Nanobody variants against ribosomal protein bS6

A glutamate sits among methionine, leucine and aromatic side chains on the beta strands of small ribosomal subunit protein bS6, placing a negative charge on a partly hydrophobic surface. This protein is the target for a series of variants of a 115-residue nanobody. All structures are computed, and the effects on binding are predictions that no experiment has checked.

Target sequence: MDRFYEVMFIVRPDLAEEEVDKIIASLEQTVTNGGGTIRSTEKMGRRKLAYLVRKFSEGNYILLTVDADGPLVAELERRLRVTEQVIKFITVRMDEEEKRLNKIKAIRASRTKVSDQPAAVEAAEAPAAPAAQEESAPASA

Starting nanobody: QLQLVESGGGLVQAGGSMRLSCAASRNAKFPRMGWHRQAPGKQRELVAKIWVYGTYYADSVKGRFTISRDNTKNTVYLQMNSLKVEDTAVYYCAAFDAGYFEYYWGQGTQVTVSS

Modelled complex:
């Protein structure tokens, strides 16, 4: 019933560690209160971006690995969207079928060259795992 | 243009061992790398991943498979022991590129376990 997701997000680089921890704890609580399970929380450290995101060239990267159903993931994404300190996030369904991943990848491949607005990309449009920009099967990828 | 290239697959008898490798085509640091597999007629599933704090294994492979990485070569490995026929699948490498904030996938390598 629950699905397996990886939720990666970036917080502003100018936050104190305590503030980052509070954001993480709030998101974890959202998952557990919604009946999901936190498999892991990974602080991946400060990392440079290849392009500017909301005027930042770097940020603190966090990965949550969760078991959750669709409505719970949607609520988690809603909270990420309204959390001012989160400058970008991505949700990847780890049990998603090949065809759905290819479709999402094709949609994202129509991206702009200006990267400062991708923060509004929602979970239903999670970046596809497949390699191609076109609607192709990820079987060889 | 990041490419992940898997190698090491092939045919092996049940109970045997095999080691898969996945190398990235450029020097990049990947805070998270992993292996997925897709058996005929089934959806792709996560087998193992490695990240800065540890590893993860699917229940079906715990105790039999070991993931490791060589950061100096941007390479991740999957050691597969006590192989079973149900491990037959195409195995895909995946990595998260923190700079581009994207997941990348390899083209896959076939593993066939015969009885």

Numbering runs sequentially along each chain and follows no antibody scheme. All changes are in the binder, and each design is built from the best design so far and compared with it.

The first design combines F96L and Y103K in CDR3 and is predicted to bind worse. Two aromatic rings give way to a smaller aliphatic group and a positive charge. Neither this design nor the start docks reliably, so contacts cannot explain the difference.

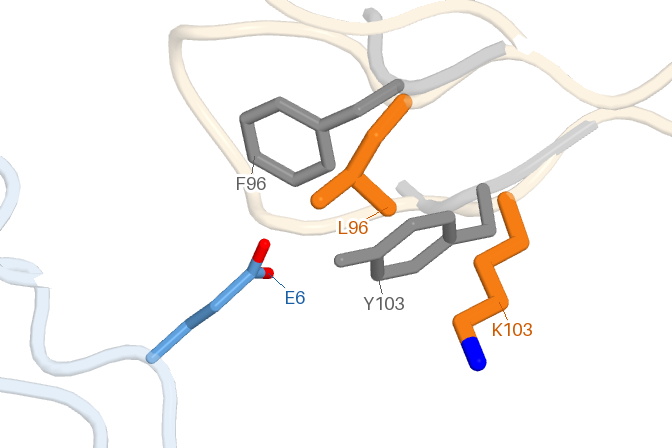
F96L and Y103K are shown with target E6, with old side chains in gray, new ones in orange and target residues in blue. Only one of the repeated predictions is pictured each time, with dashes for its possible hydrogen bonds; a bond that most other predictions lack is treated as absent in the text.

For P31Y in CDR1 with Y100L in CDR3, the predicted effect is negative. One loop loses a rigid proline and the other an aromatic ring, but the uncertain placement leaves the cause open.

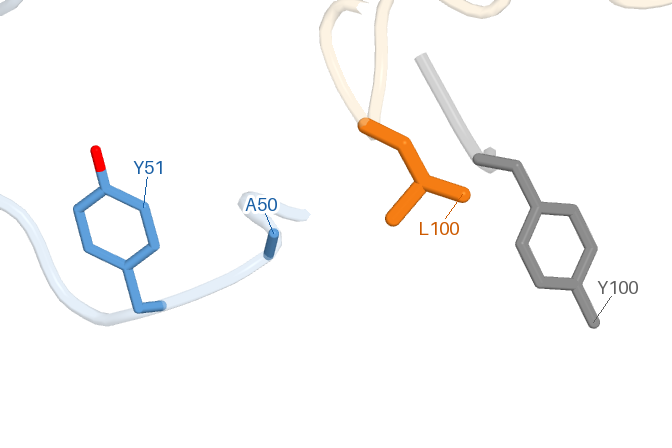
Y100L is shown with target A50 and Y51.

Pairing R32G in CDR1 with F96L gives worse predicted binding. Glycine removes a charge and may loosen the loop, although there are no dependable contacts to support that reading.

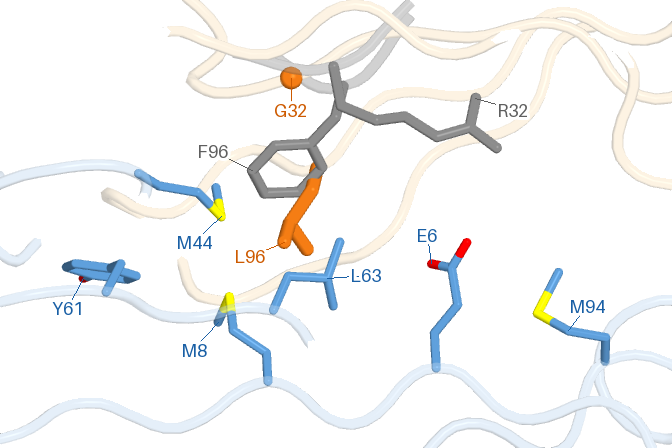
R32G and F96L are shown with target residues including E6, M8, M44 and Y61.

A design with R32K in CDR1 and W51Y in CDR2 is predicted to bind worse. These changes preserve a positive charge and an aromatic ring, and how the nanobody meets the target remains unresolved.

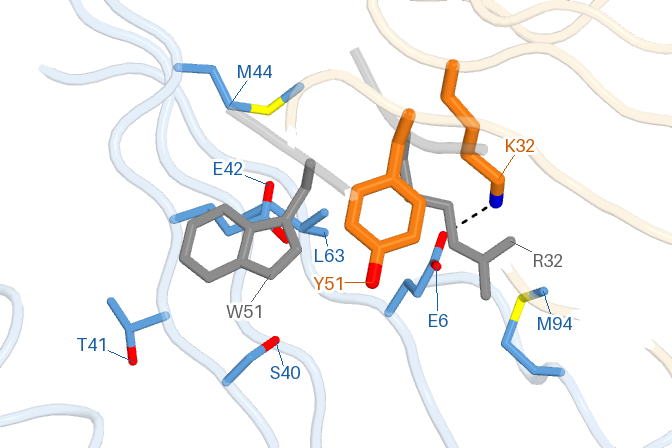
R32K and W51Y are shown with target residues including E6, E42, M44 and L63.

P31A alone has a negative predicted effect. Proline restricts the backbone and may help shape CDR1, an inference from chemistry alone because the docking is still unreliable.

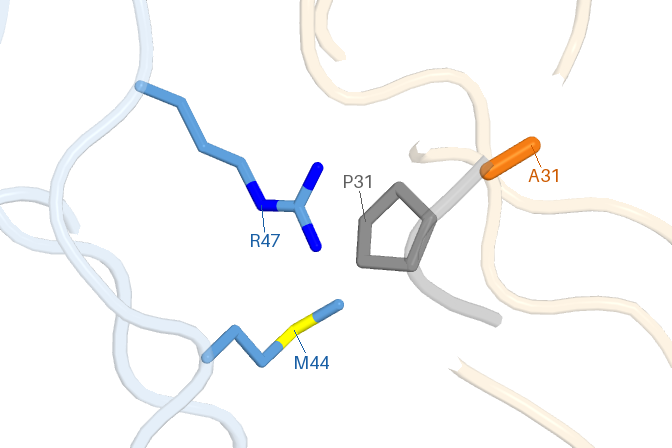
P31A is shown with target M44 and R47.

With Y53F in CDR2 and F96L, predicted binding is worse, again without a trustworthy pose. Position 53 loses only its hydroxyl. F96L recurs in poorer designs but always has a partner, so its own effect is unknown.

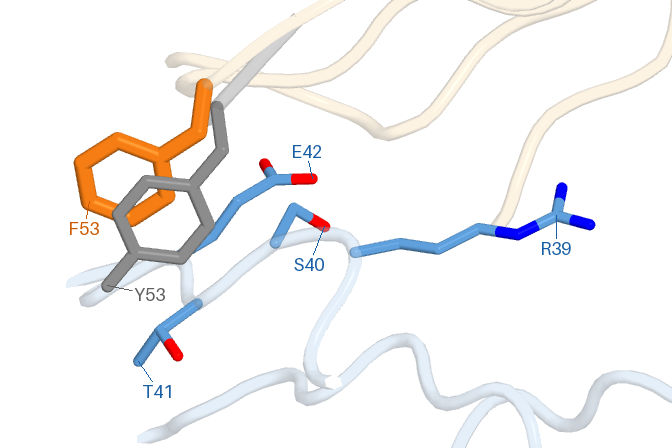
Y53F is shown with target R39, S40, T41 and E42.

The single change F96V is predicted to make binding worse. Valine has less reach and nonpolar surface than phenylalanine, though no particular lost contact can be identified.

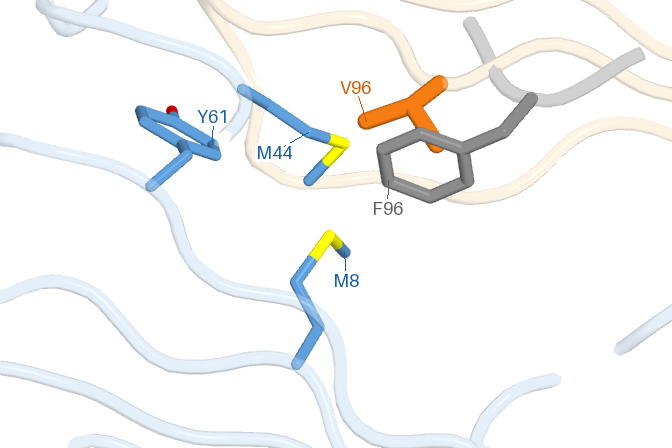
F96V is shown with target M8, M44 and Y61.

Together, F101V and Y103K have a negative predicted effect. CDR3 gives up two rings that could cover hydrophobic surface, but the pose is too uncertain to show whether that is the reason.

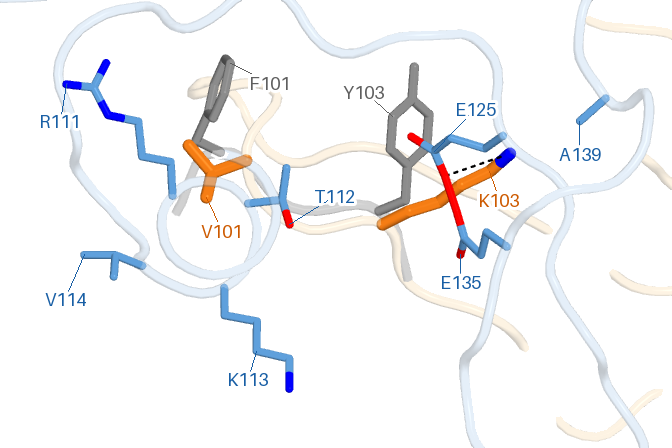
F101V and Y103K are shown with target residues including R111, V114, E125 and E135.

The F96W design is predicted to bind worse and also lacks a settled orientation. Since both a smaller and a larger side chain fall short, phenylalanine may be about the size this position needs.

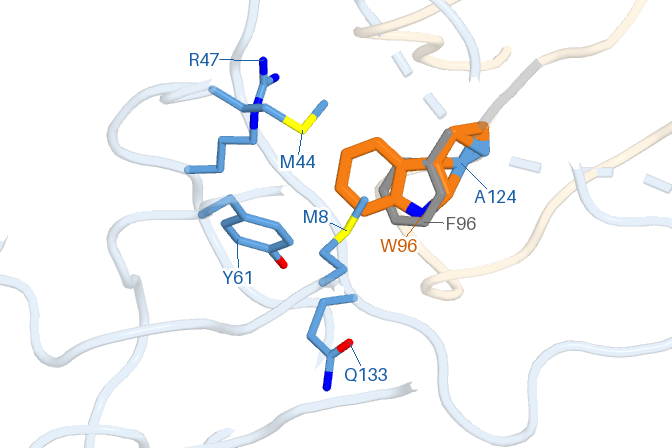
F96W is shown with target residues including M8, M44, R47 and Y61.

Y53K in CDR2 has a large positive predicted effect and is carried forward. The nanobody now takes a defined position on the target, yet its K53 makes no consistent contact, so direct interactions do not explain the gain. Removing the bulky ring may allow CDR2 to settle.

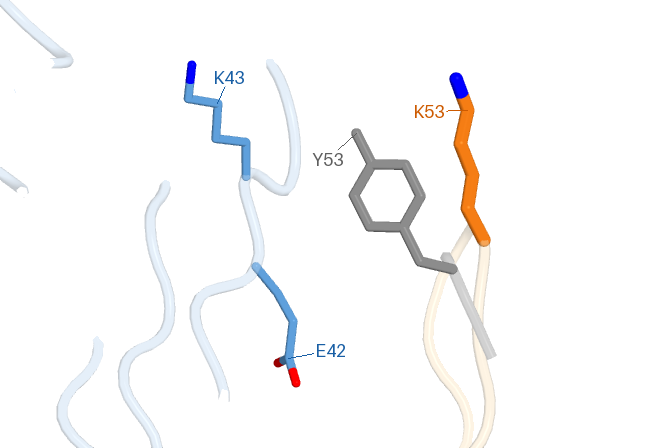
Y53K is shown with target E42 and K43.

Adding P31H in CDR1 and K49L in CDR2 makes predicted binding far worse. Beforehand, binder P31 rests against target M44 and R47, while binder K49 forms a salt bridge with target E6 and a hydrogen bond to target T65. Afterward, the defined pose is gone. Leucine can make neither polar interaction, and histidine may fit poorly in place of proline, so either change could be responsible.

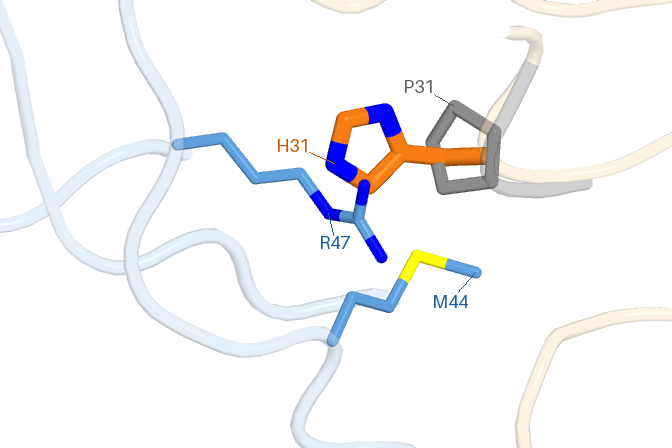
P31H is shown with target M44 and R47.

The predicted effect of R32L with Y103F is negative. Binder position 32 stays against target M44 but loses its salt bridge to target E6. Binder position 103 still touches target V92 but loses its contact with I90 and its hydrogen bond to E6, and the nanobody shifts. Taking two polar partners from the glutamate may leave its charge poorly satisfied.

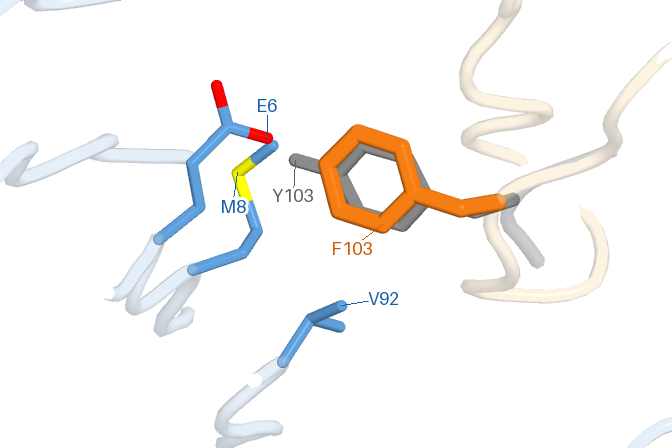
Y103F is shown with target E6, M8 and V92.

A design combining R32I and W51Y is predicted to bind far better, and both changes are kept. Binder I32 gives up the arginine's salt bridge to target E6 but lies against target M8 as well as M44. At binder position 51, tryptophan's contacts with target E42 and M44 are replaced by a tyrosine that touches target L63 and E6 and hydrogen bonds to the latter.

The nanobody also repositions. Its L46 and K49 reach target M94, and its K53 gains a backbone hydrogen bond with target E42, while binder K49, F96 and Y103 lose contact with target T65, Y61 and I90, respectively. The pair plausibly works by matching the methionines with a nonpolar group while giving E6 a replacement partner. Neither change can be credited alone, and W51Y also appears with R32K in an earlier, poorer design.

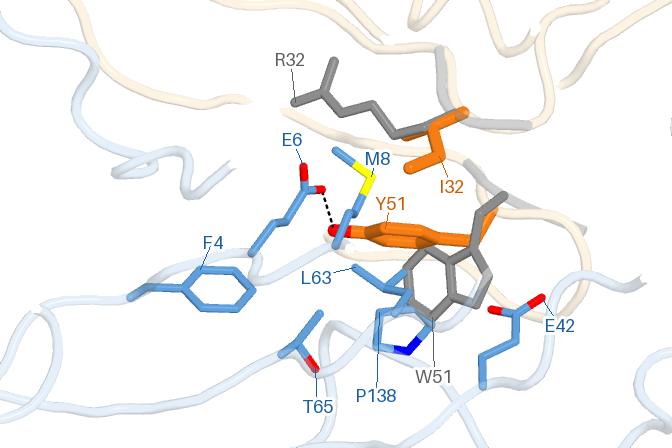
R32I and W51Y are shown with target residues including E6, M8, E42 and L63.

Y100F leaves predicted binding about the same and is not retained. Despite a shift in pose, either ring lies against the target loop residues A50 and Y51, suggesting that the hydroxyl adds little.

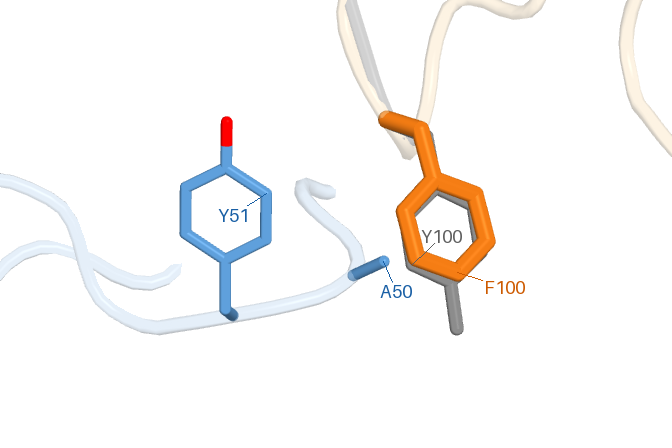
Y100F is shown with target A50 and Y51.

With A28N and K29D in CDR1, the predicted effect is positive, and this becomes the best design so far. Binder position 28 has no lasting target contact before or after. Binder K29 has none either, whereas D29 forms a salt bridge with target R47 as the pose adjusts. Placing a negative charge by the arginine is the likelier source of the gain, although the changes are not tested separately.

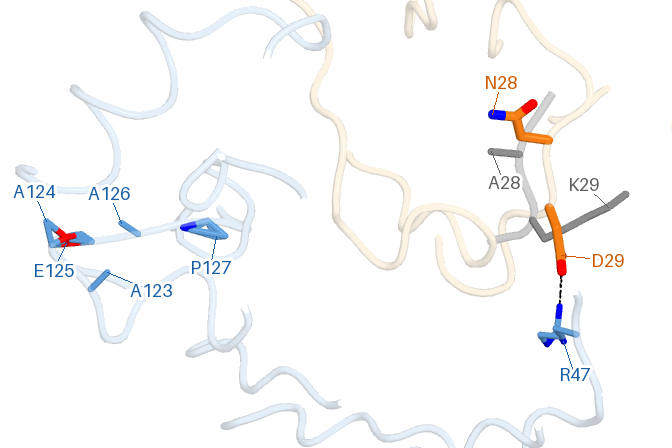
A28N and K29D are shown with target R47 and the stretch from A123 to P127.

For K53A, the predicted effect is roughly neutral, so lysine stays. Both residues touch target E42 and make a backbone hydrogen bond with it. The pose moves, and binder I32 regains a contact with target M8 that is absent from the best design so far. Lysine's charge appears dispensable, consistent with the idea that Y53K helps by removing the ring.

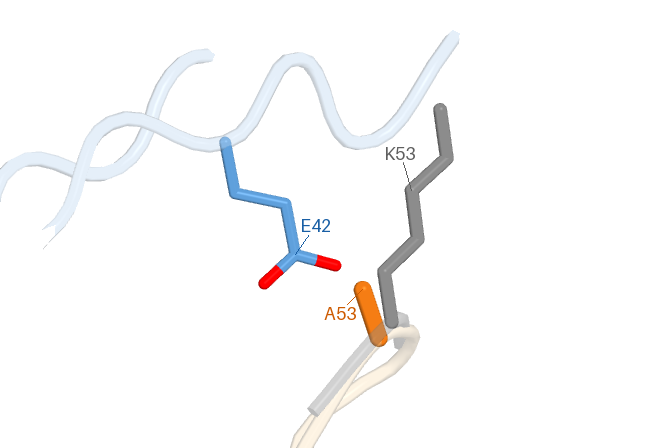
K53A is shown with target E42.

The best design overall carries A28N, K29D, R32I, W51Y and Y53K. It has a confidently modeled interface and is predicted to bind far better than the start.

Its sequence is: QLQLVESGGGLVQAGGSMRLSCAASRNNDFPIMGWHRQAPGKQRELVAKIYVKGTYYADSVKGRFTISRDNTKNTVYLQMNSLKVEDTAVYYCAAFDAGYFEYYWGQGTQVTVSS

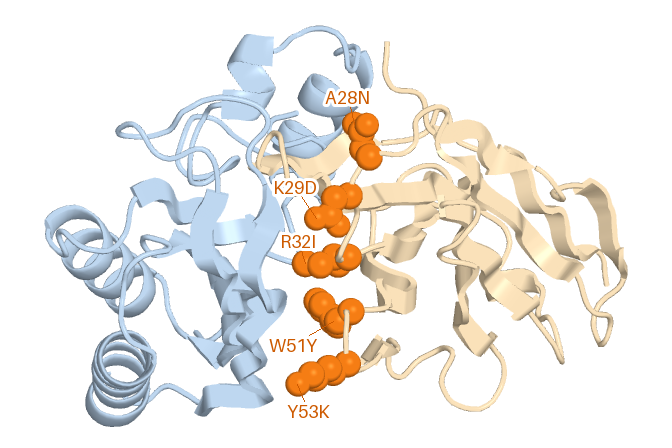
The whole complex is shown with the target in pale blue, the binder in pale orange and side chains that differ from the start as orange spheres.

The predictions favor a binder that supplies polar partners to target E6 while covering the hydrophobic surface around it. Binder K49 provides the salt bridge, and binder Y51 and Y103 provide hydrogen bonds. Nonpolar side chains suit the surrounding strands: binder I32 meets target M44, binder F96 meets target M8, and binder F101 spans target M8, I10, Y61, K88, F89 and I90.

Around this center, the models favor an acidic residue at binder position 29 and proline at 31, both facing target R47, and either tyrosine or phenylalanine at 100. Binder positions 52 and 53 hold target E42 through backbone hydrogen bonds, with lysine and alanine serving about equally at 53. Framework contacts, such as binder L46 on target F4 and M94 and binder W105 on the target's C-terminal tail, extend the interface but are not probed by any change.

The predictions argue against tyrosine at binder position 53, valine or tryptophan at 96, and replacing P31. Less directly, the paired changes caution against removing the CDR3 rings or taking polar partners from target E6 without supplying another.